# Tuning a minibinder against a Russulaceae DRBM domain-containing protein

The target, a DRBM domain-containing protein from Russulaceae (possibly just one domain of it): MADDDPVRDLNNFLQGQPGNLSRLLNFASHQTGPNNQAKHTGTYTFRGVVVGTGEGTSKATAKRGAAIQALQYFRAHGIPE

The starting design, an 81-residue minibinder: SEKEEIEREVEEVEKEAKEALKKSKSPKAREEFLRTYENAKKEIDELLKESLSPENLYLARILLRLIKGSLKKFEDEIKQQ

Modelled complex:
């Protein structure tokens, strides 16, 4: 049962909040460099506010890193009582 | 009122943000902080203008926490420069 999936973890965390906050979460990425040396930068935003970024040799890797950062950010600052 | 509390906290963050911006020697860190801060402040203002429903106040509180987290990160980076 290996299920290290930070993208799913992030969405599940936000879906568990009042109002289903995952609906306000967006991901975008950019590729830089030539295709054979591509660098992907991924960014999660929440209602337009950057909450996590990641980089990698693939979009998937950048997305996982951004999700890890976003999840840490939401947990560290909490959700209002 | 809760609206007034949120607005007062945004003003306090703005005051602290202006002081931090004067101390920062990193154009990149300043731009990253300002992007997050301005987007979140705009979204808070729009939510409070749209309605003072429990949902909008809840979202505004989340965005306020995100600004405070971004400011703390920015201030910590200044201590390392």
């Amino acid at each position: 049962m290996a299920d290290d999936d930070p993208v799913r973890d992030l969405n599940n965390f936000l879906q568990g909040q009042p109002g289903n906050l995952s609906r306000l979460l967006n991901f975008a990425s950019h590729q830089t460099g030539p295709n054979n040396q591509a660098k992907h930068t991924g960014t999660y935003t929440f209602r337009g506010v950057v909450v996590g970024t990641g980089e990698g040799t693939s979009k998937a890797t950048a997305k996982r890193g951004a999700a890890i950062q976003a999840l840490q950010y939401f947990r560290a600052h909490g959700i209002p009582e | 009122s809760e609206k007034e509390e949120i607005e007062r906290e945004v003003e306090e963050v703005e005051k602290e943000a202006k002081e931090a911006l004067k101390k920062s020697k990193s154009p990149k860190a300043r731009e990253e902080f300002l992007r997050t801060y301005e987007n979140a402040k705009k979204e808070i203002d729009e939510l409070l203008k749209e309605s003072l429903s429990p949902e909008n106040l809840y979202l505004a509180r989340i965005l306020l926490r995100l600004i405070k987290g971004s400011l703390k990160k920015f201030e910590d980076e200044i201590k390392q420069q």

The site on the target combines a helical stretch around Leu21 and Leu24, a strand-and-loop segment from Phe46 to Val51, and a helix and tail running from Tyr73 to Pro80. The binder meets it with helices 2 and 3.

All structures and binding changes here are computed predictions, not measurements. Each variant adds one mutation to the current lead, initially the starting design, and is compared with it.

## 1. Isoleucine in place of Thr36

In this binder, isoleucine in place of Thr36 sharply reduces predicted binding. The helix 2 threonine rests against the target's Val49, but the variant has no reliable docked arrangement. Isoleucine looks like a natural partner for valine, so its extra bulk or the missing hydroxyl may be responsible.

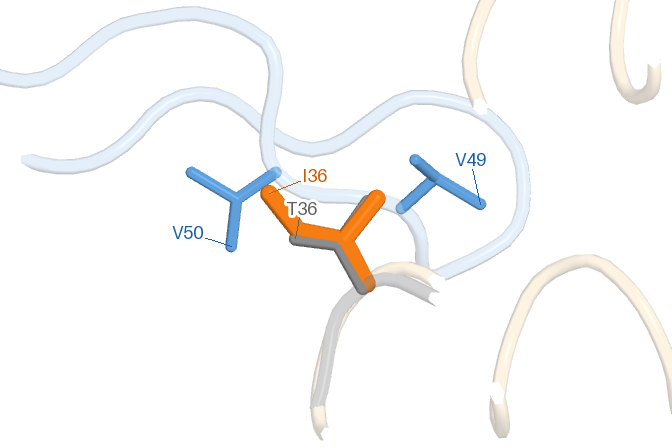
Isoleucine in place of Thr36, overlaid on the earlier pose near Val49 and Val50, with the old side chain gray, the new one orange and target residues blue. These views use one predicted model apiece and draw its polar contacts as dashes; a bond that most other predictions lack is treated as absent in the text.

## 2. Phenylalanine in place of Leu47

As for phenylalanine in place of Leu47, the binder is predicted to end up binding much worse. This helix 2 leucine lies against the target's Arg47, and with the ring installed no convincing complex emerges. Aromatics can stack on arginine, but a rigid ring may not fit this spot.

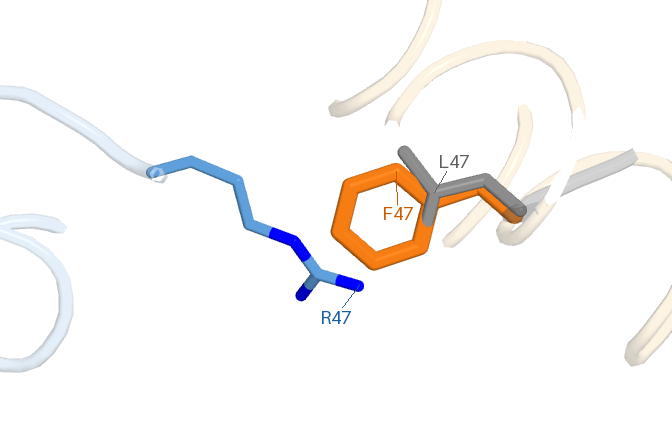
Phenylalanine in place of Leu47, overlaid on the earlier pose beside the target's Arg47.

## 3. Glutamine in place of Leu47

When glutamine replaces Leu47, contact with the target should weaken greatly. Again the binder's placement is uncertain. Glutamine is near leucine in size but polar, which suggests that the target's Arg47 is better met here by a compact, nonpolar side chain.

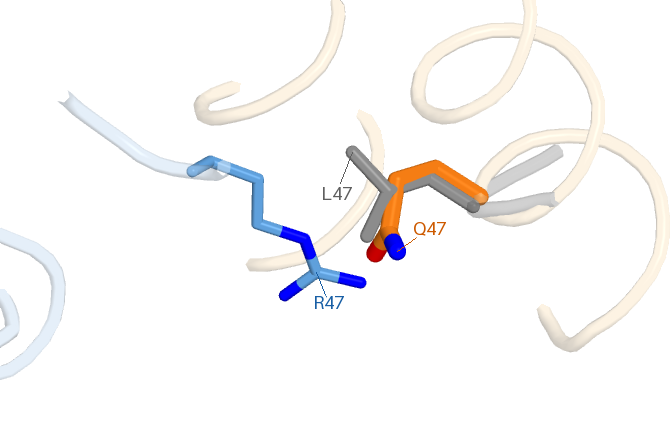
Glutamine in place of Leu47, overlaid on the earlier pose next to the target's Arg47.

## 4. Methionine in place of Gly69

Binding-wise, the variant with methionine in place of Gly69 is predicted to be severely impaired. The helix 3 glycine only grazes the target's Tyr73 and His77, and methionine yields no dependable pose. Having no side chain may be what lets the two helices sit close.

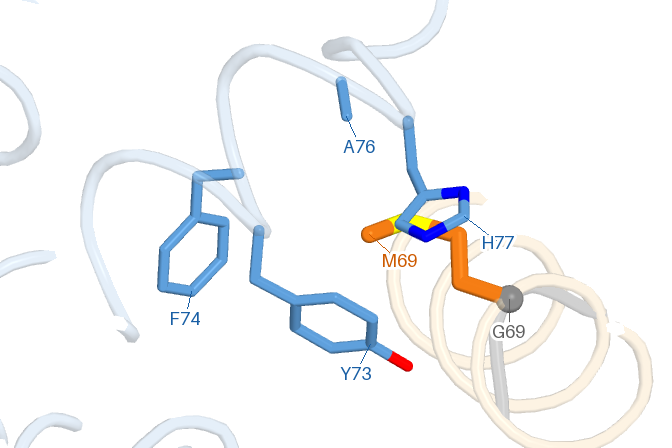
Methionine in place of Gly69, overlaid on the earlier pose near the target's Tyr73, Phe74, Ala76 and His77.

## 5. Leucine in place of Ile62

Following the introduction of leucine in place of Ile62, the complex shows greatly impaired binding in the prediction. From helix 3, the isoleucine nestles among the target's Leu21, Phe46, Ile79 and Pro80, whereas the variant cannot be placed with confidence. The two isomers are similarly greasy, so the pocket probably cares where the chain branches.

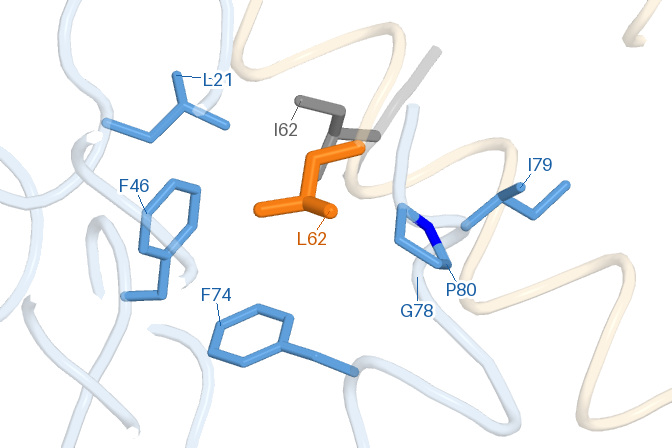
Leucine in place of Ile62, among the target's Leu21, Phe46, Phe74, Ile79 and Pro80.

## 6. Isoleucine in place of Leu59

In this binder, isoleucine in place of Leu59 boosts predicted binding. Both side chains reach from helix 3 to the target's Leu24, while elsewhere the binder's Asn39 loses its hydrogen bond to the target's Gly48 backbone. The contacts don't explain the gain, though a better hydrophobic fit is possible. This variant becomes the current lead.

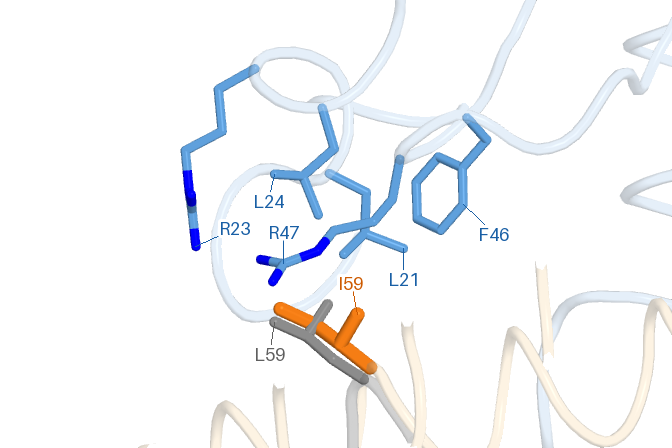
Isoleucine in place of Leu59, with the target's Leu21, Arg23, Leu24, Phe46 and Arg47.

## 7. Asparagine in place of Arg65

As for asparagine in place of Arg65, the binder is expected to bind better. In the current lead, this helix 3 arginine lies across the target's Gly78, Ile79 and Pro80. Asparagine touches only Gly78, but hydrogen-bonds to its backbone. A short amide plausibly suits the exposed backbone at the end of the target's helix. Asn65 joins Ile59 in the current lead.

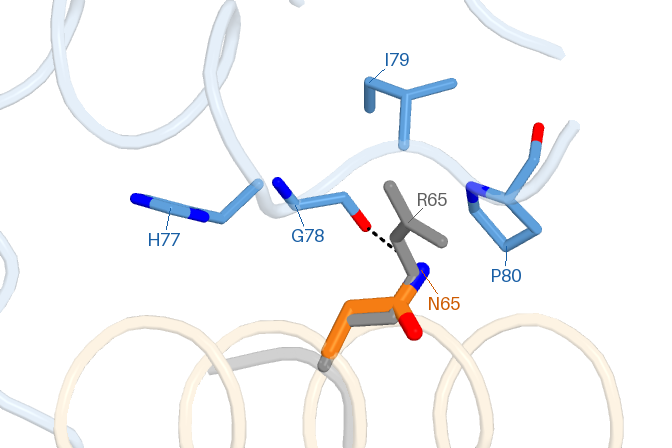
Asparagine in place of Arg65, beside the target's His77, Gly78, Ile79 and Pro80.

## 8. Serine in place of Thr36

When serine replaces Thr36, contact with the target should weaken. The threonine now just brushes the target's Val49 and Tyr73, and serine keeps only the faint Val49 contact. Since both isoleucine and serine lose ground, threonine's combination of small size, methyl and hydroxyl may be what suits this edge. Thr36 stays.

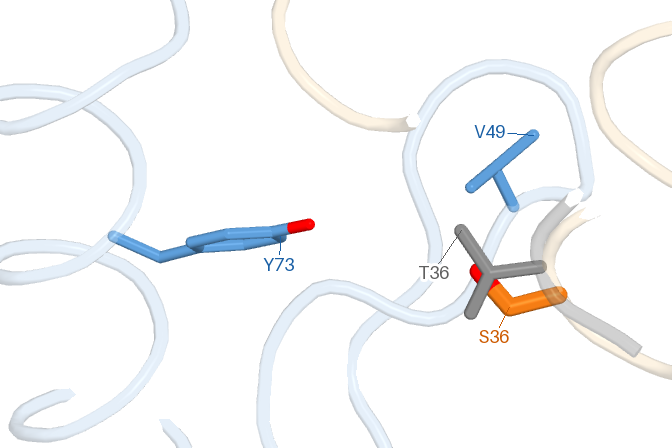
Serine in place of Thr36, near the target's Val49 and Tyr73.

## 9. Tyrosine in place of Leu47

Binding-wise, the variant with tyrosine in place of Leu47 is modelled as impaired. Leucine's packing against the target's Arg47 gives way to glancing contacts with Arg47 and Leu24. As with phenylalanine and glutamine, the replacement seems unable to reproduce leucine's compact, nonpolar fit.

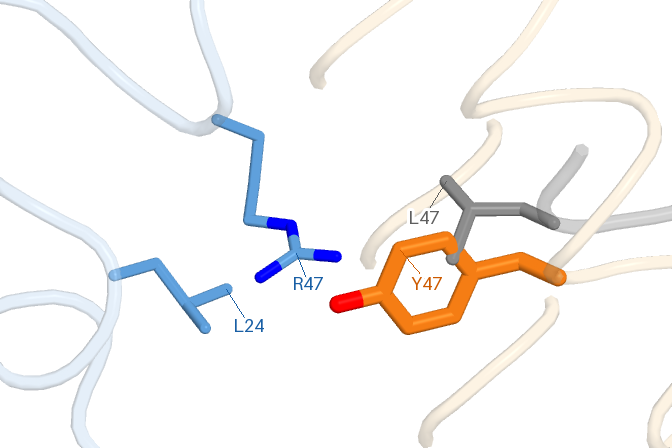
Tyrosine in place of Leu47, with the target's Leu24 and Arg47.

## 10. Asparagine in place of Leu66

Following the switch to asparagine in place of Leu66, the complex shows a steep drop in predicted binding. This helix 3 leucine sits against the target's Tyr73 and Phe74, and its backbone hydrogen-bonds to Tyr73. The variant has no trustworthy pose, probably because a small polar amide is a poor filler for an aromatic pocket.

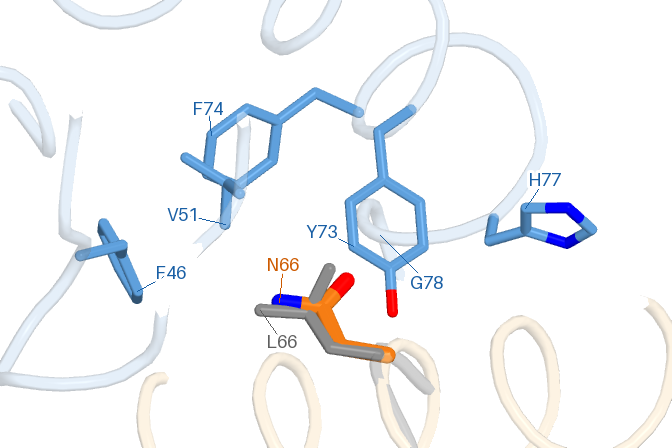
Asparagine in place of Leu66, overlaid on the earlier pose among the target's Phe46, Val51, Tyr73, Phe74 and His77.

## 11. Valine in place of Leu63

In this binder, valine in place of Leu63 greatly reduces predicted binding. The helix 3 leucine touches the target's Phe46 and Val49, while the shorter valine reaches only Phe46. The binder's Leu66 picks up the target's Val49 and Val51, apparently without compensating. Reach seems to matter at position 63.

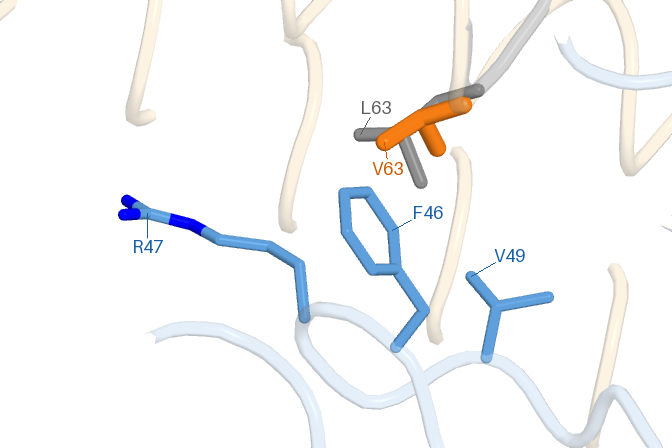
Valine in place of Leu63, beside the target's Phe46, Arg47 and Val49.

## 12. Glycine in place of Glu50

As for glycine in place of Glu50, the binder is predicted to bind about as well as before. The helix 2 glutamate only skims the target's Arg47, and glycine makes no consistent contact. Elsewhere, the binder's Glu55 comes to rest on the target's Gly19. Position 50 appears peripheral, and the current lead keeps its glutamate.

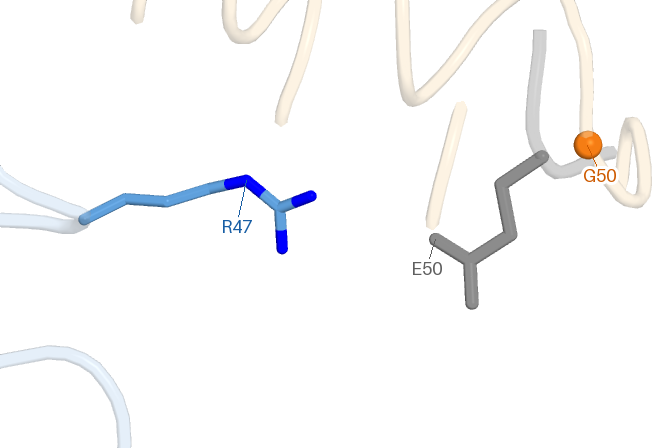
Glycine in place of Glu50, near the target's Arg47.

## 13. Valine in place of Asn65

When valine replaces Asn65, contact with the target should weaken considerably. Valine leans on the target's His77 and Pro80, and the binder's Ile62 gains contact with the target's Ile79, but the hydrogen bond to the Gly78 backbone disappears. A hydrocarbon side chain cannot supply that bond, which may explain the loss.

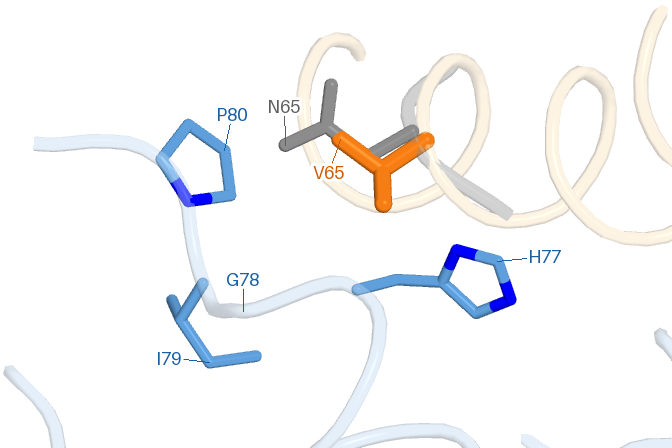
Valine in place of Asn65, with the target's His77, Gly78, Ile79 and Pro80.

## 14. Phenylalanine in place of Leu66

Binding-wise, the variant with phenylalanine in place of Leu66 is essentially unchanged in the prediction. The ring keeps the packing on the target's Tyr73 and Phe74 and extends to Phe46, Val49 and Val51, with the backbone hydrogen bond to Tyr73 intact. The pocket seems to accept either hydrophobe, but the broader contact brings no clear gain, so Leu66 stays.

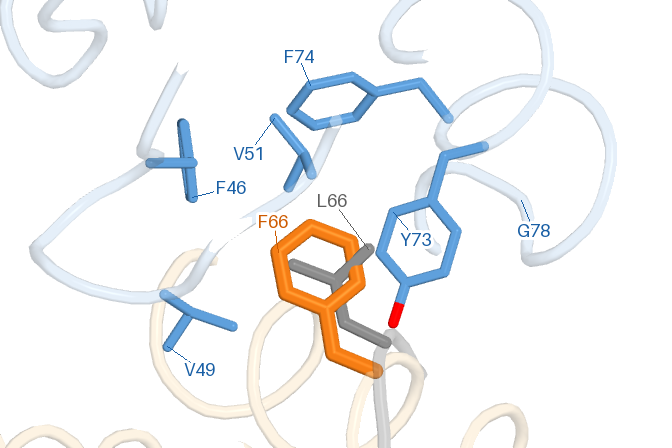
Phenylalanine in place of Leu66, among the target's Phe46, Val49, Val51, Tyr73 and Phe74.

## 15. Glutamine in place of Leu63

Following the change to glutamine in place of Leu63, the modelled complex shows badly impaired binding. Leucine's contacts with the target's Phe46 and Val49 give way to an uncertain arrangement. Glutamine has the length valine lacks but ends in a polar group, so this position likely needs both reach and hydrophobicity.

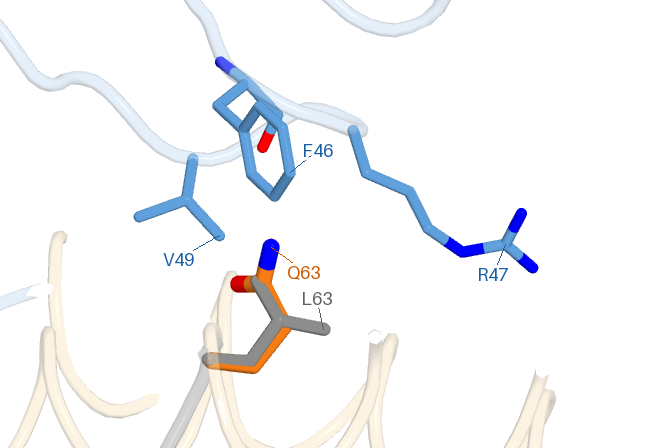
Glutamine in place of Leu63, overlaid on the earlier pose by the target's Phe46, Arg47 and Val49.

## 16. Tryptophan in place of Leu66

In this binder, tryptophan in place of Leu66 drastically reduces predicted binding. Where leucine sits against the target's Tyr73 and Phe74, tryptophan gives no credible docking. Since phenylalanine is tolerated, the double ring probably exceeds the space available.

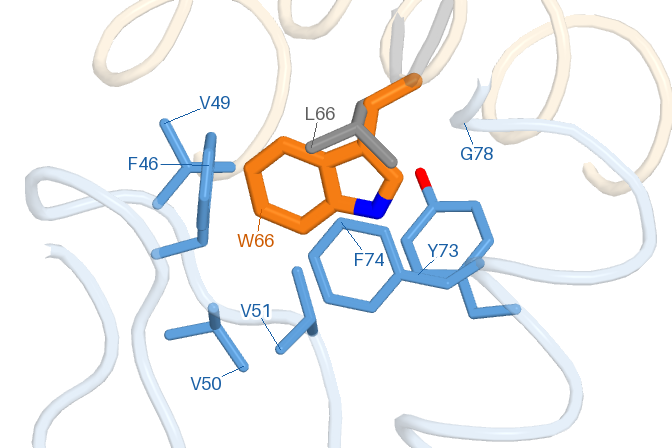
Tryptophan in place of Leu66, overlaid on the earlier pose among the target's Phe46, Val49, Val51, Tyr73 and Phe74.

## 17. Lysine in place of Asn65

As for lysine in place of Asn65, the binder is expected to end up binding far worse. Lysine stretches over the target's His77 through Pro80, and the binder's Leu66 gains the target's Val51, yet the Gly78 hydrogen bond is lost. Arginine, valine and lysine all touch more residues than asparagine and fare worse, suggesting that a well-placed hydrogen bond counts for more here.

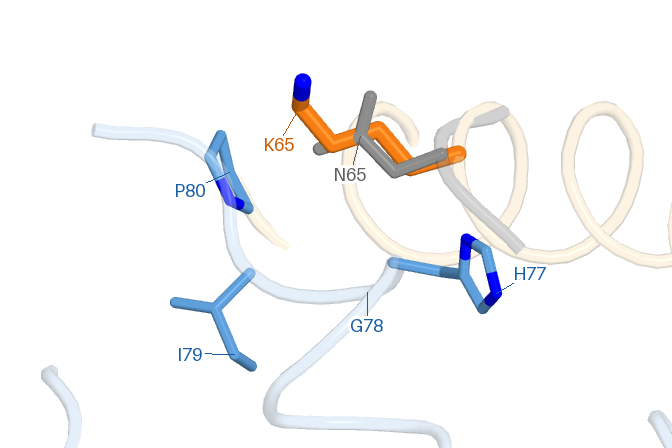
Lysine in place of Asn65, alongside the target's His77, Gly78, Ile79 and Pro80.

## 18. Valine in place of Asn39

When valine replaces Asn39, contact with the target should strengthen greatly. This helix 2 asparagine lost its hydrogen bond when Ile59 came in, and hardly meets the target's Gly48 and Val49. Valine packs against both. The likely benefit is that an underused polar group becomes a compact hydrophobic contact, and the mutation is kept.

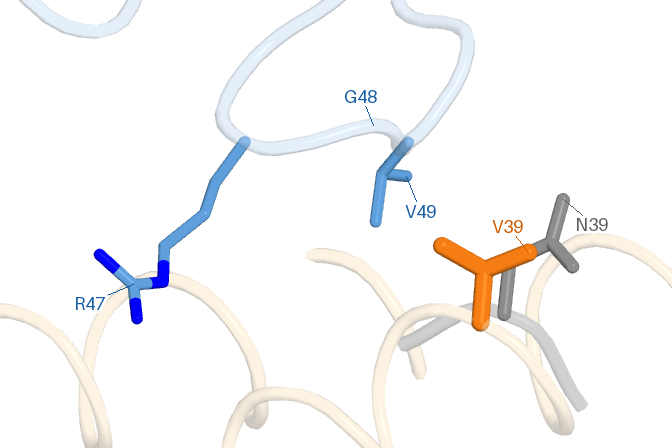
Valine in place of Asn39, beside the target's Arg47, Gly48 and Val49.

## The best design

The best design carries Val39, Ile59 and Asn65. It is predicted to bind far better than the starting design, with a confidently modelled interface.

Its sequence: SEKEEIEREVEEVEKEAKEALKKSKSPKAREEFLRTYEVAKKEIDELLKESLSPENLYIARILLNLIKGSLKKFEDEIKQQ

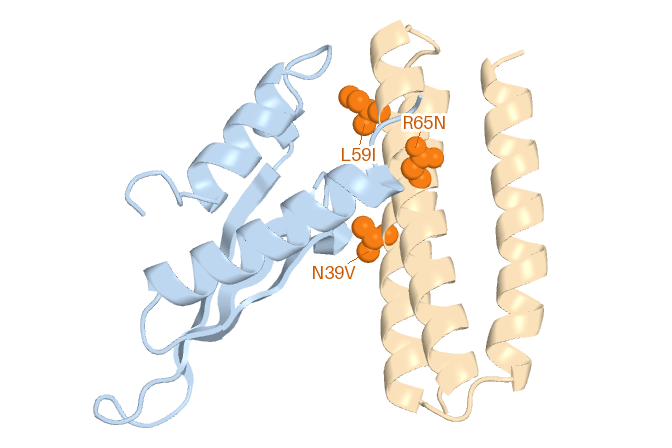
The whole final complex, with the target pale blue, the binder pale orange and side chains that differ from the start as orange spheres.

## What this target wants from a binder

The predictions favor a closely fitted hydrophobic face on binder helix 3. That means isoleucine at 59 against the target's Leu24, isoleucine at 62 among Leu21, Phe46 and Pro80, and leucine at 63 against Phe46 and Arg47. Position 66 takes leucine or phenylalanine against Val51, Tyr73 and Phe74. Beside this face, they favor asparagine at 65, which in the best design hydrogen-bonds to the target's His77 and Gly78 backbone, and glycine over methionine at 69.

On helix 2, they favor threonine at 36, valine at 39 against the target's Gly48 and Val49, and leucine at 47 against its Arg47. Position 50 seems to matter little.

The binder's Glu43 and Glu55 form salt bridges with the target's Arg47 and Arg23, respectively. Binder Tyr58 and Arg61 rest on the target's Pro80, and the backbone of binder Ser70 hydrogen-bonds to its Tyr73. None of these five binder positions is varied, so their importance is untested.

The predictions disfavor polar replacements for the leucines at 47, 63 and 66, rings at 47, tryptophan at 66, valine at 63, leucine at 62, and long basic or nonpolar side chains at 65. Overall, they favor side chains that fit their spot in shape and polarity over those that simply touch more of the target.